Biochemist: What is the target, and where does the binder sit on it?

Structural biologist: It is a barstar (barnase inhibitor) from Xanthomonadaceae, possibly one domain of the full protein. The binder, a nanobody, covers a surface of helices and strands with hydrophobic and charged side chains. Every structure and binding outcome here is predicted, not measured.

Biochemist: The target sequence is: MSSHDPQLEDPGRAGVYFVSAHELDVLAAFAFEARLLVRRIDLMGVRDRRTLLLRIAVALDFPMASGRNWEGLLDCLRDLQWLPAPGYALLLEGAGEMHAHNEPDFDTLVAVLDQAQAAWRARNVPFWAFMALRDKDIAELED

The starting nanobody is: QVQLQESGGGLVQAGGSLRLSCAASGNISRNSSMGWYRQAPGKEREFVAAIFVAGIIKYADSVKGRFTISRDNAKNTVYLQMNSLKPEDTAVYYCASNLPRYWGQGTQVTVSS

Numbering runs sequentially along each chain, with no antibody scheme. Each trial mutates the nanobody and is compared with the baseline, the best design so far. The first combines Arg30Ser and Asn31Phe in CDR1 with Ala54Gly in CDR2. What happens?

Structural biologist: Arg30 and Asn31 hydrogen-bond to target Glu142, while Ala54 rests on target Tyr17 and Trp128, its backbone bonded to target Arg13. The combination is predicted to weaken binding greatly. No reliable pose emerges, and the blame cannot be divided.

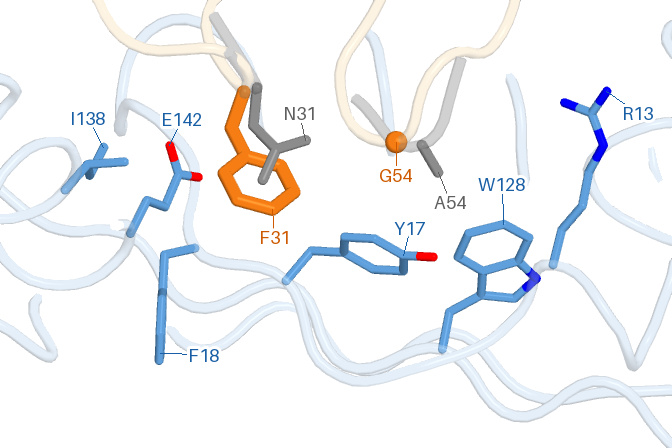
Asn31Phe and Ala54Gly laid onto the baseline pose near target Tyr17, Trp128 and Glu142, with old side chains gray, new ones orange and target residues blue. The close-ups each come from a single predicted structure, whose polar contacts are dashed; a bond that most other predictions lack is treated as absent in the text.

Biochemist: What about Ser29Ile, Gly55Ser and, in CDR3, Arg101Asn?

Structural biologist: Ser29 touches target Ala139 and hydrogen-bonds to Glu142. Gly55's backbone bonds to target Arg13, and Arg101 lies against target His22 and forms a salt bridge with Asp135. The modelled interaction gets much weaker. Ile29 meets target Asp135 and Ile138, and Asn101 keeps His22, but those hydrogen bonds and the bridge disappear. Their combined loss probably outweighs the new packing.

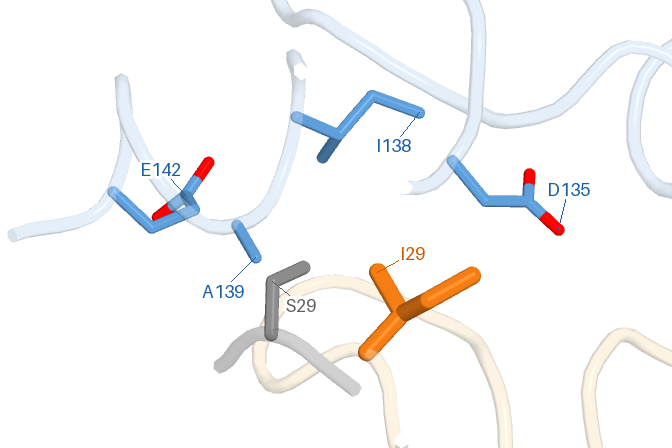
Ser29Ile beside target Asp135, Ile138, Ala139 and Glu142.

Biochemist: And Ser29Arg, Ile56Pro and Leu99Val?

Structural biologist: Besides Ser29's contacts, this involves Ile56, nestled against target Leu8 and Trp128, and Leu99, which grazes target His22 and Glu23. Predicted binding weakens sharply, without a dependable pose. Proline might distort CDR2, but no mutation is isolated.

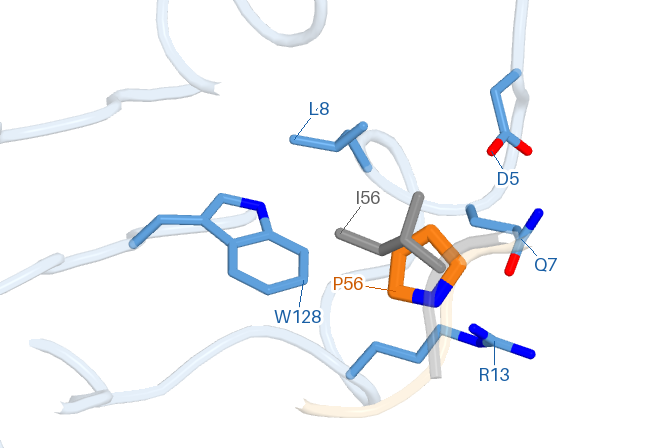
Ile56Pro laid onto the baseline pose near target Leu8 and Trp128.

Biochemist: How does Ser32Pro fare alone?

Structural biologist: Ser32 only brushes target Glu23. The mutation is predicted to weaken binding greatly, leaving the pose uncertain. Proline restricts the backbone and removes its amide hydrogen, so it may misplace neighbouring Ser33, which hydrogen-bonds to target Glu23.

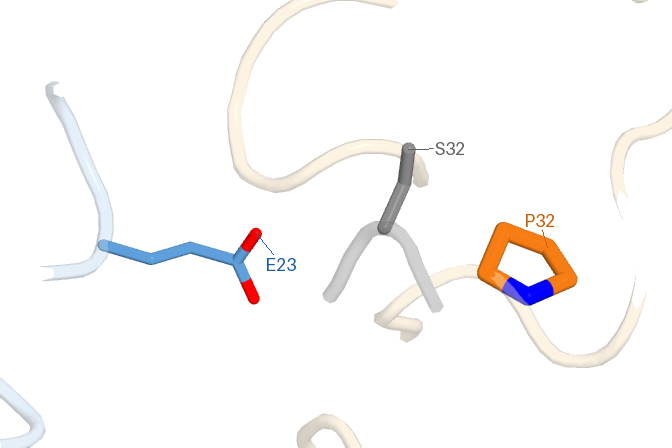
Ser32Pro beside target Glu23.

Biochemist: Next come Ile28Asn, Ser29Ile and Gly55Ser.

Structural biologist: Ile28 scarcely reaches target Ala139, while Ser29 and Gly55 bond to target Glu142 and Arg13, respectively. The modelled interaction gets far weaker, with no trustworthy pose. Ser29Ile and Gly55Ser have now shared two setbacks, but neither is tested separately.

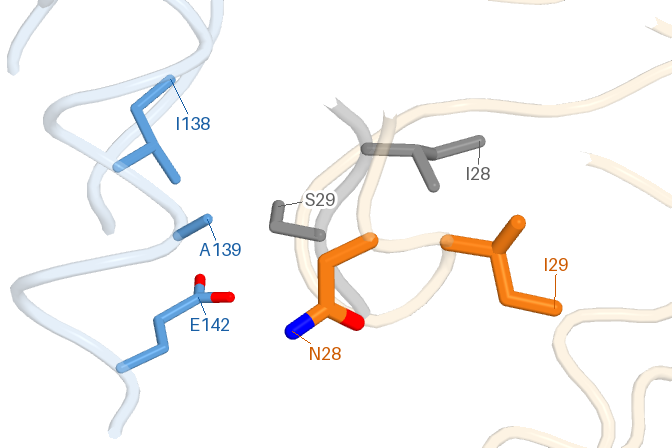
Ile28Asn and Ser29Ile laid onto the baseline pose near target Ile138, Ala139 and Glu142.

Biochemist: What does Ala54Gly do by itself?

Structural biologist: Alanine's methyl group sits against target Tyr17 and Trp128. Removing it is predicted to weaken binding. Gly54 keeps the backbone bond to target Arg13 but loses the aromatic contacts, and new links from Lys58 to target Glu33 and Tyr102 to target Asp135 do not compensate. The methyl probably fills a small hydrophobic gap.

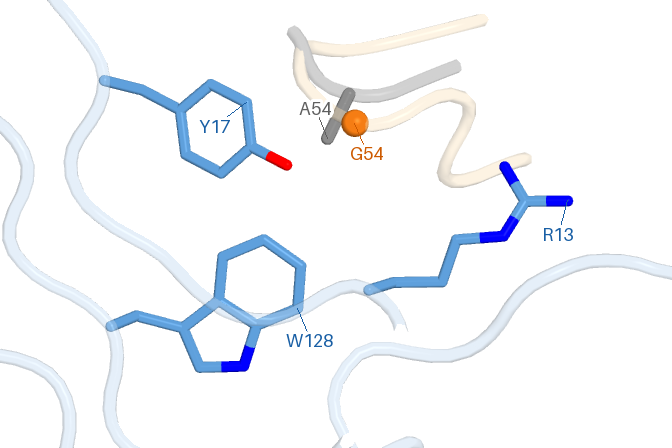
Ala54Gly with target Arg13, Tyr17 and Trp128.

Biochemist: And Ile28Val, Asn31Asp and Tyr102Ile together?

Structural biologist: Ile28 and Tyr102 skim target Ala139 and Asp135, respectively, and Asn31 hydrogen-bonds to target Glu142. Computed binding weakens drastically, and the nanobody cannot be placed reliably. Aspartate could repel that glutamate, though the other mutations may contribute.

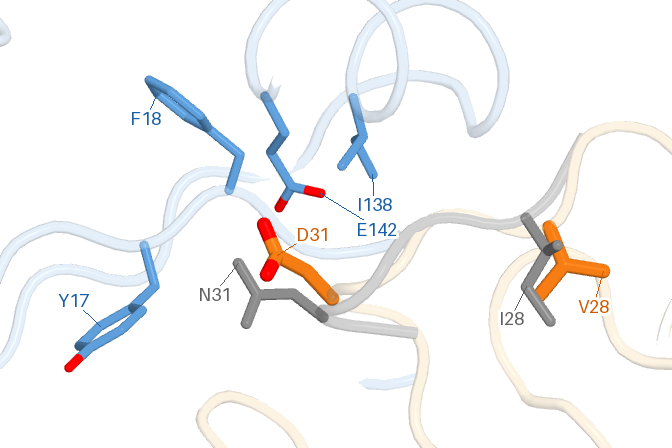
Asn31Asp and Ile28Val laid onto the baseline pose near target Phe18, Ile138 and Glu142.

Biochemist: What comes of Arg101Ser?

Structural biologist: Arg101 lies along target His22 and pairs with Asp135. The modelled interaction gets weaker. Ser101 hardly reaches the histidine, the salt bridge goes, and Arg30 loses its bond to target Glu142's backbone. Serine seems too short for this position.

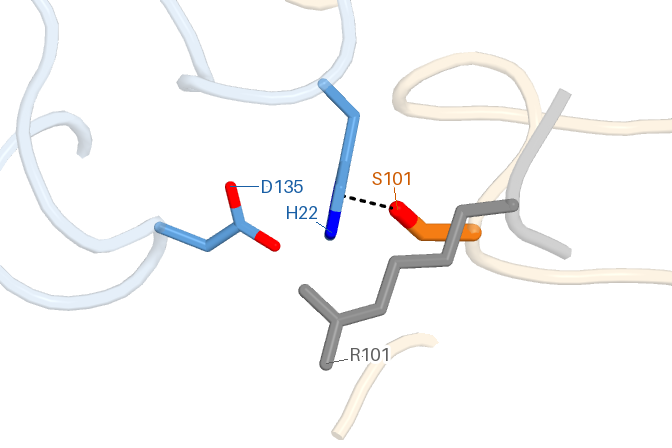
Arg101Ser with target His22 and Asp135.

Biochemist: How about Ile56Val?

Structural biologist: Ile56 contacts target Leu8 and Trp128. Shortening it is predicted to weaken binding. Val56 retains both and adds target Gln7, and its neighbours gain contacts too. However, Val53 leaves target Leu27 and Arg30 loses its hydrogen bonds to target Glu142. The smaller side chain may shift how the whole nanobody sits.

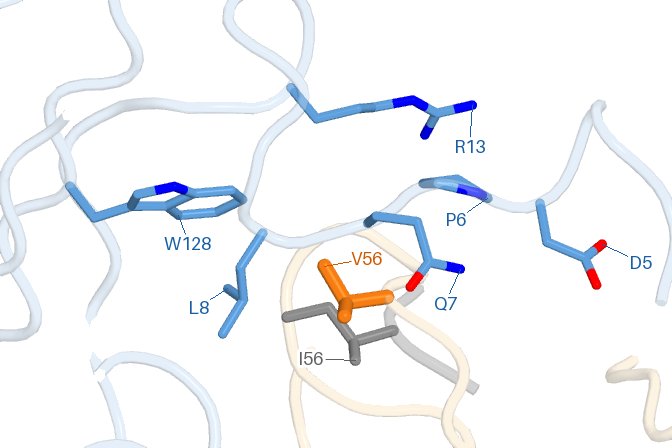
Ile56Val among target Gln7, Leu8 and Trp128.

Biochemist: And Ser29His?

Structural biologist: Ser29 touches target Ala139 and bonds to Glu142. Predicted binding is essentially unchanged. His29 gives up that bond and lies against target Ile138 and Ala139. Asn31 gains a bond to target Phe18's backbone, while it and Arg30 each lose some contact with target Glu142. Gains and losses apparently cancel.

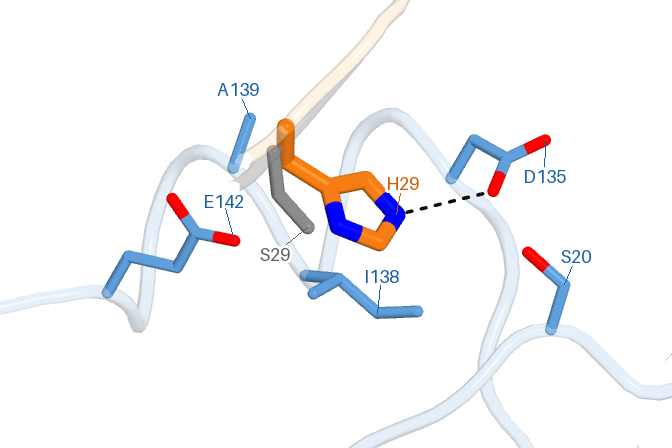
Ser29His near target Ile138, Ala139 and Glu142.

Biochemist: What happens with Val53Leu?

Structural biologist: Val53 sits among target Tyr17, Val19, Leu27 and Phe130. The modelled interaction gets much weaker, and no credible pose remains. Leucine is also hydrophobic, but it is longer and branches farther out, so this pocket probably selects for shape.

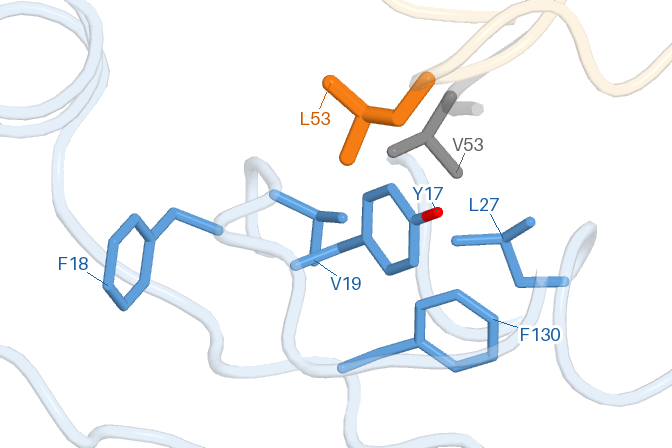
Val53Leu among target Tyr17, Val19, Leu27 and Phe130.

Biochemist: What about Asn98Gly in CDR3?

Structural biologist: Asn98 hydrogen-bonds to target Asp135. The mutation is predicted to strengthen binding, and this design becomes the baseline. Gly98 bonds through its backbone to target His22, and Leu99 settles against that histidine. Asn31 gains the bond to target Phe18's backbone, although Ile56 slips off target Trp128. Glycine's flexibility may let CDR3 approach more closely.

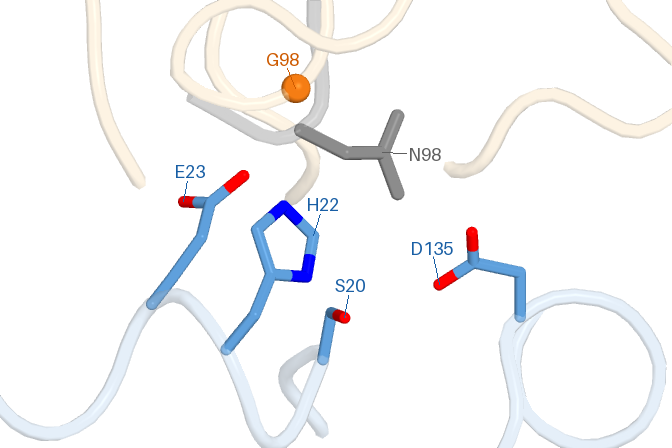
Asn98Gly with target His22, Glu23 and Asp135.

Biochemist: On that baseline, what does Gly55Asp do?

Structural biologist: Gly55 offers only its backbone bond to target Arg13. The modelled interaction gets stronger, so Asp55 is carried forward with Gly98. That bond persists, while Asn31 loses its bond to target Glu142. A negative charge near the arginine may help, but no salt bridge appears, so the contacts do not explain the gain.

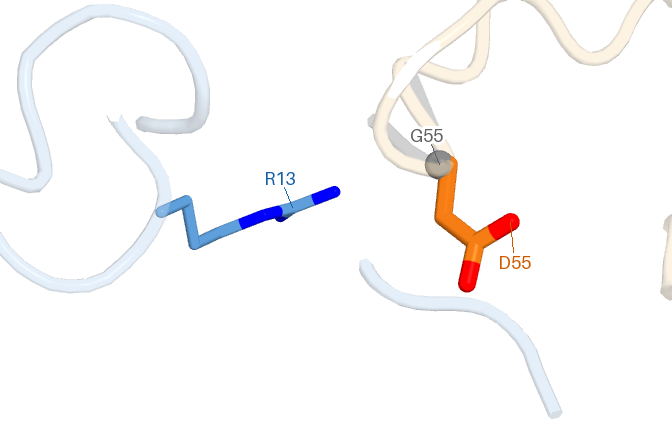
Gly55Asp beside target Arg13.

Biochemist: And Ile56Lys?

Structural biologist: In this baseline, Ile56 contacts target Leu8, Phe30 and Trp128. Lysine is predicted to weaken binding severely, and the pose becomes unreliable. Placing a charge among these hydrophobic groups is probably costly, as is losing isoleucine's fit.

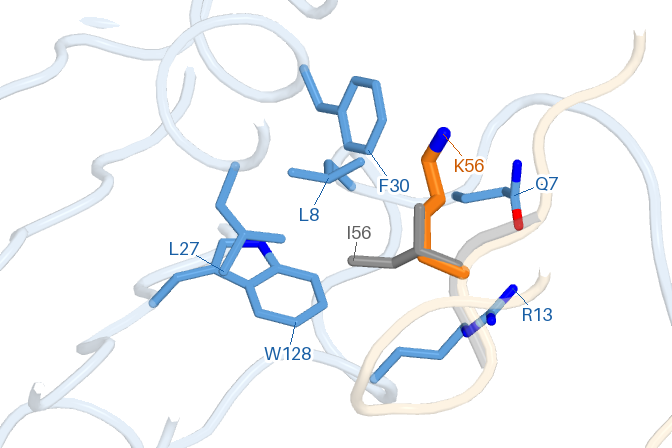
Ile56Lys laid onto the baseline pose near target Leu8, Phe30 and Trp128.

Biochemist: How do Ser29His, Arg30Asn and Ile57Leu fare together?

Structural biologist: Ser29 now touches target Ile138 and bonds to Glu142. Arg30 rests on that glutamate and bonds to it through the backbone, as Ile57 does to target Gln7. The modelled interaction gets stronger, and all three join the baseline. His29 hydrogen-bonds to target Ser20 and Asp135 and lies against Asp135, Ile138 and Ala139. Asn30 and Leu57 preserve their predecessors' contacts, while Arg101 loses its salt bridge. Histidine's ring may help by combining packing with hydrogen bonding, but it was neutral alone on an earlier baseline, so the credit stays with the set.

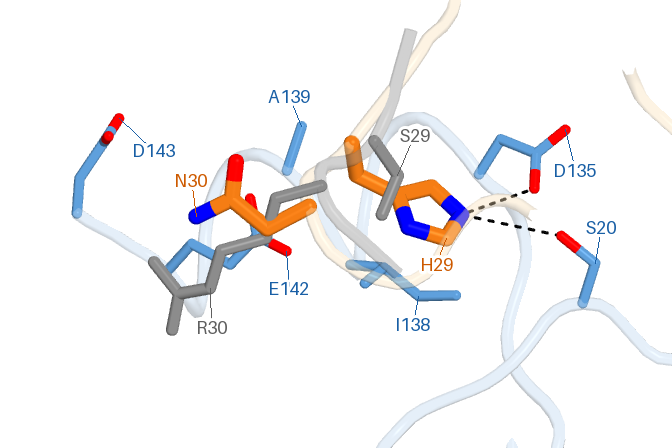
Ser29His and Arg30Asn with target Ser20, Asp135, Ile138, Ala139 and Glu142.

Biochemist: What about Leu57Gln?

Structural biologist: Leu57 bonds to target Gln7 through its backbone. Predicted binding stays about level, and the baseline keeps leucine. Gln57 makes the same bond, though Ala54 and Gly98 lose theirs to target Arg13 and His22. The side chain here seems to matter little.

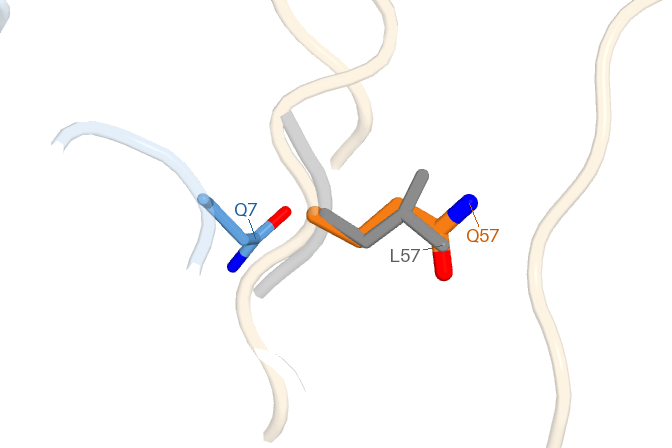
Leu57Gln beside target Gln7.

Biochemist: And Phe52Trp, Val53Leu and Asp55Tyr?

Structural biologist: Phe52 lies on target Val26 and Phe30, Val53 fills its pocket, and Asp55 bonds to target Arg13. This set is predicted to weaken binding greatly, with no convincing pose. All three add bulk, but Val53Leu was similarly damaging alone, so the others cannot be judged.

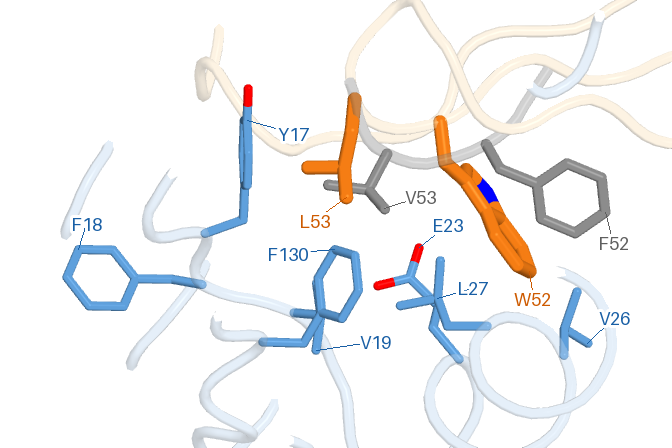
Phe52Trp and Val53Leu near target Tyr17, Val19, Val26, Leu27 and Phe130.

Biochemist: What does Lys58Trp do?

Structural biologist: Lys58 touches target Asp5 and Phe30 and forms a salt bridge with the aspartate. The modelled interaction gets weaker. Trp58 keeps target Phe30 and reaches Met1, but that packing apparently cannot replace the charge pair.

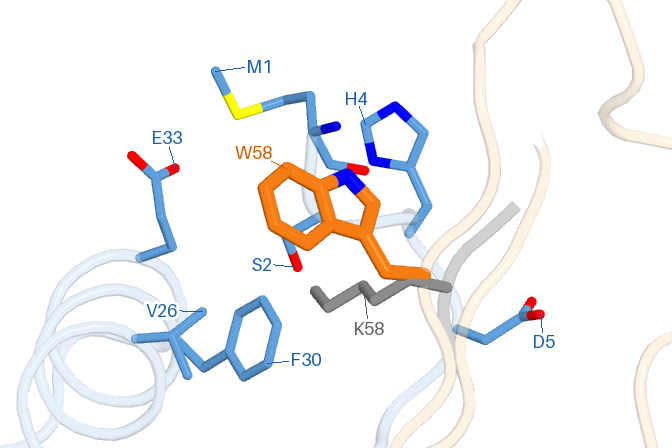
Lys58Trp with target Met1, Asp5 and Phe30.

Biochemist: Which design is best overall?

Structural biologist: The one carrying Ser29His, Arg30Asn, Gly55Asp, Ile57Leu and Asn98Gly. It is predicted to bind far more strongly than the start, with a confidently modelled interface.

Its sequence is: QVQLQESGGGLVQAGGSLRLSCAASGNIHNNSSMGWYRQAPGKEREFVAAIFVADILKYADSVKGRFTISRDNAKNTVYLQMNSLKPEDTAVYYCASGLPRYWGQGTQVTVSS

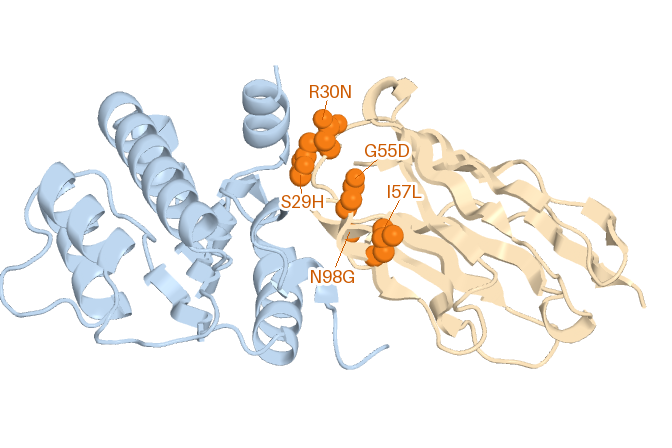
The final complex, with the target pale blue, the binder pale orange and side chains that differ from the start as orange spheres.

Biochemist: So what does this target want from a binder?

Structural biologist: The predictions favor a closely fitted hydrophobic CDR2: Phe52 on target Val26 and Phe30, Val53 in the pocket by target Tyr17 and Phe130, Ala54 against target Tyr17 and Trp128, and Ile56 against target Leu8 and Trp128. Beside it, they favor acidic Asp55 near target Arg13 and basic Lys58 near target Asp5. Position 57 works through its backbone and tolerates different side chains.

In CDR1, the favored design is polar, with His29 reaching target Ser20 and Asp135, Asn30 at target Glu142, Asn31 at target Phe18's backbone and Ser33 at target Glu23. In CDR3, it has flexible Gly98, with Leu99 and long Arg101 against target His22.

The predictions argue against proline at binder position 32, leucine at 53, glycine at 54, valine or lysine at 56, tryptophan at 58 and serine at 101. In the hydrophobic centre, even one carbon added or removed is predicted to weaken binding.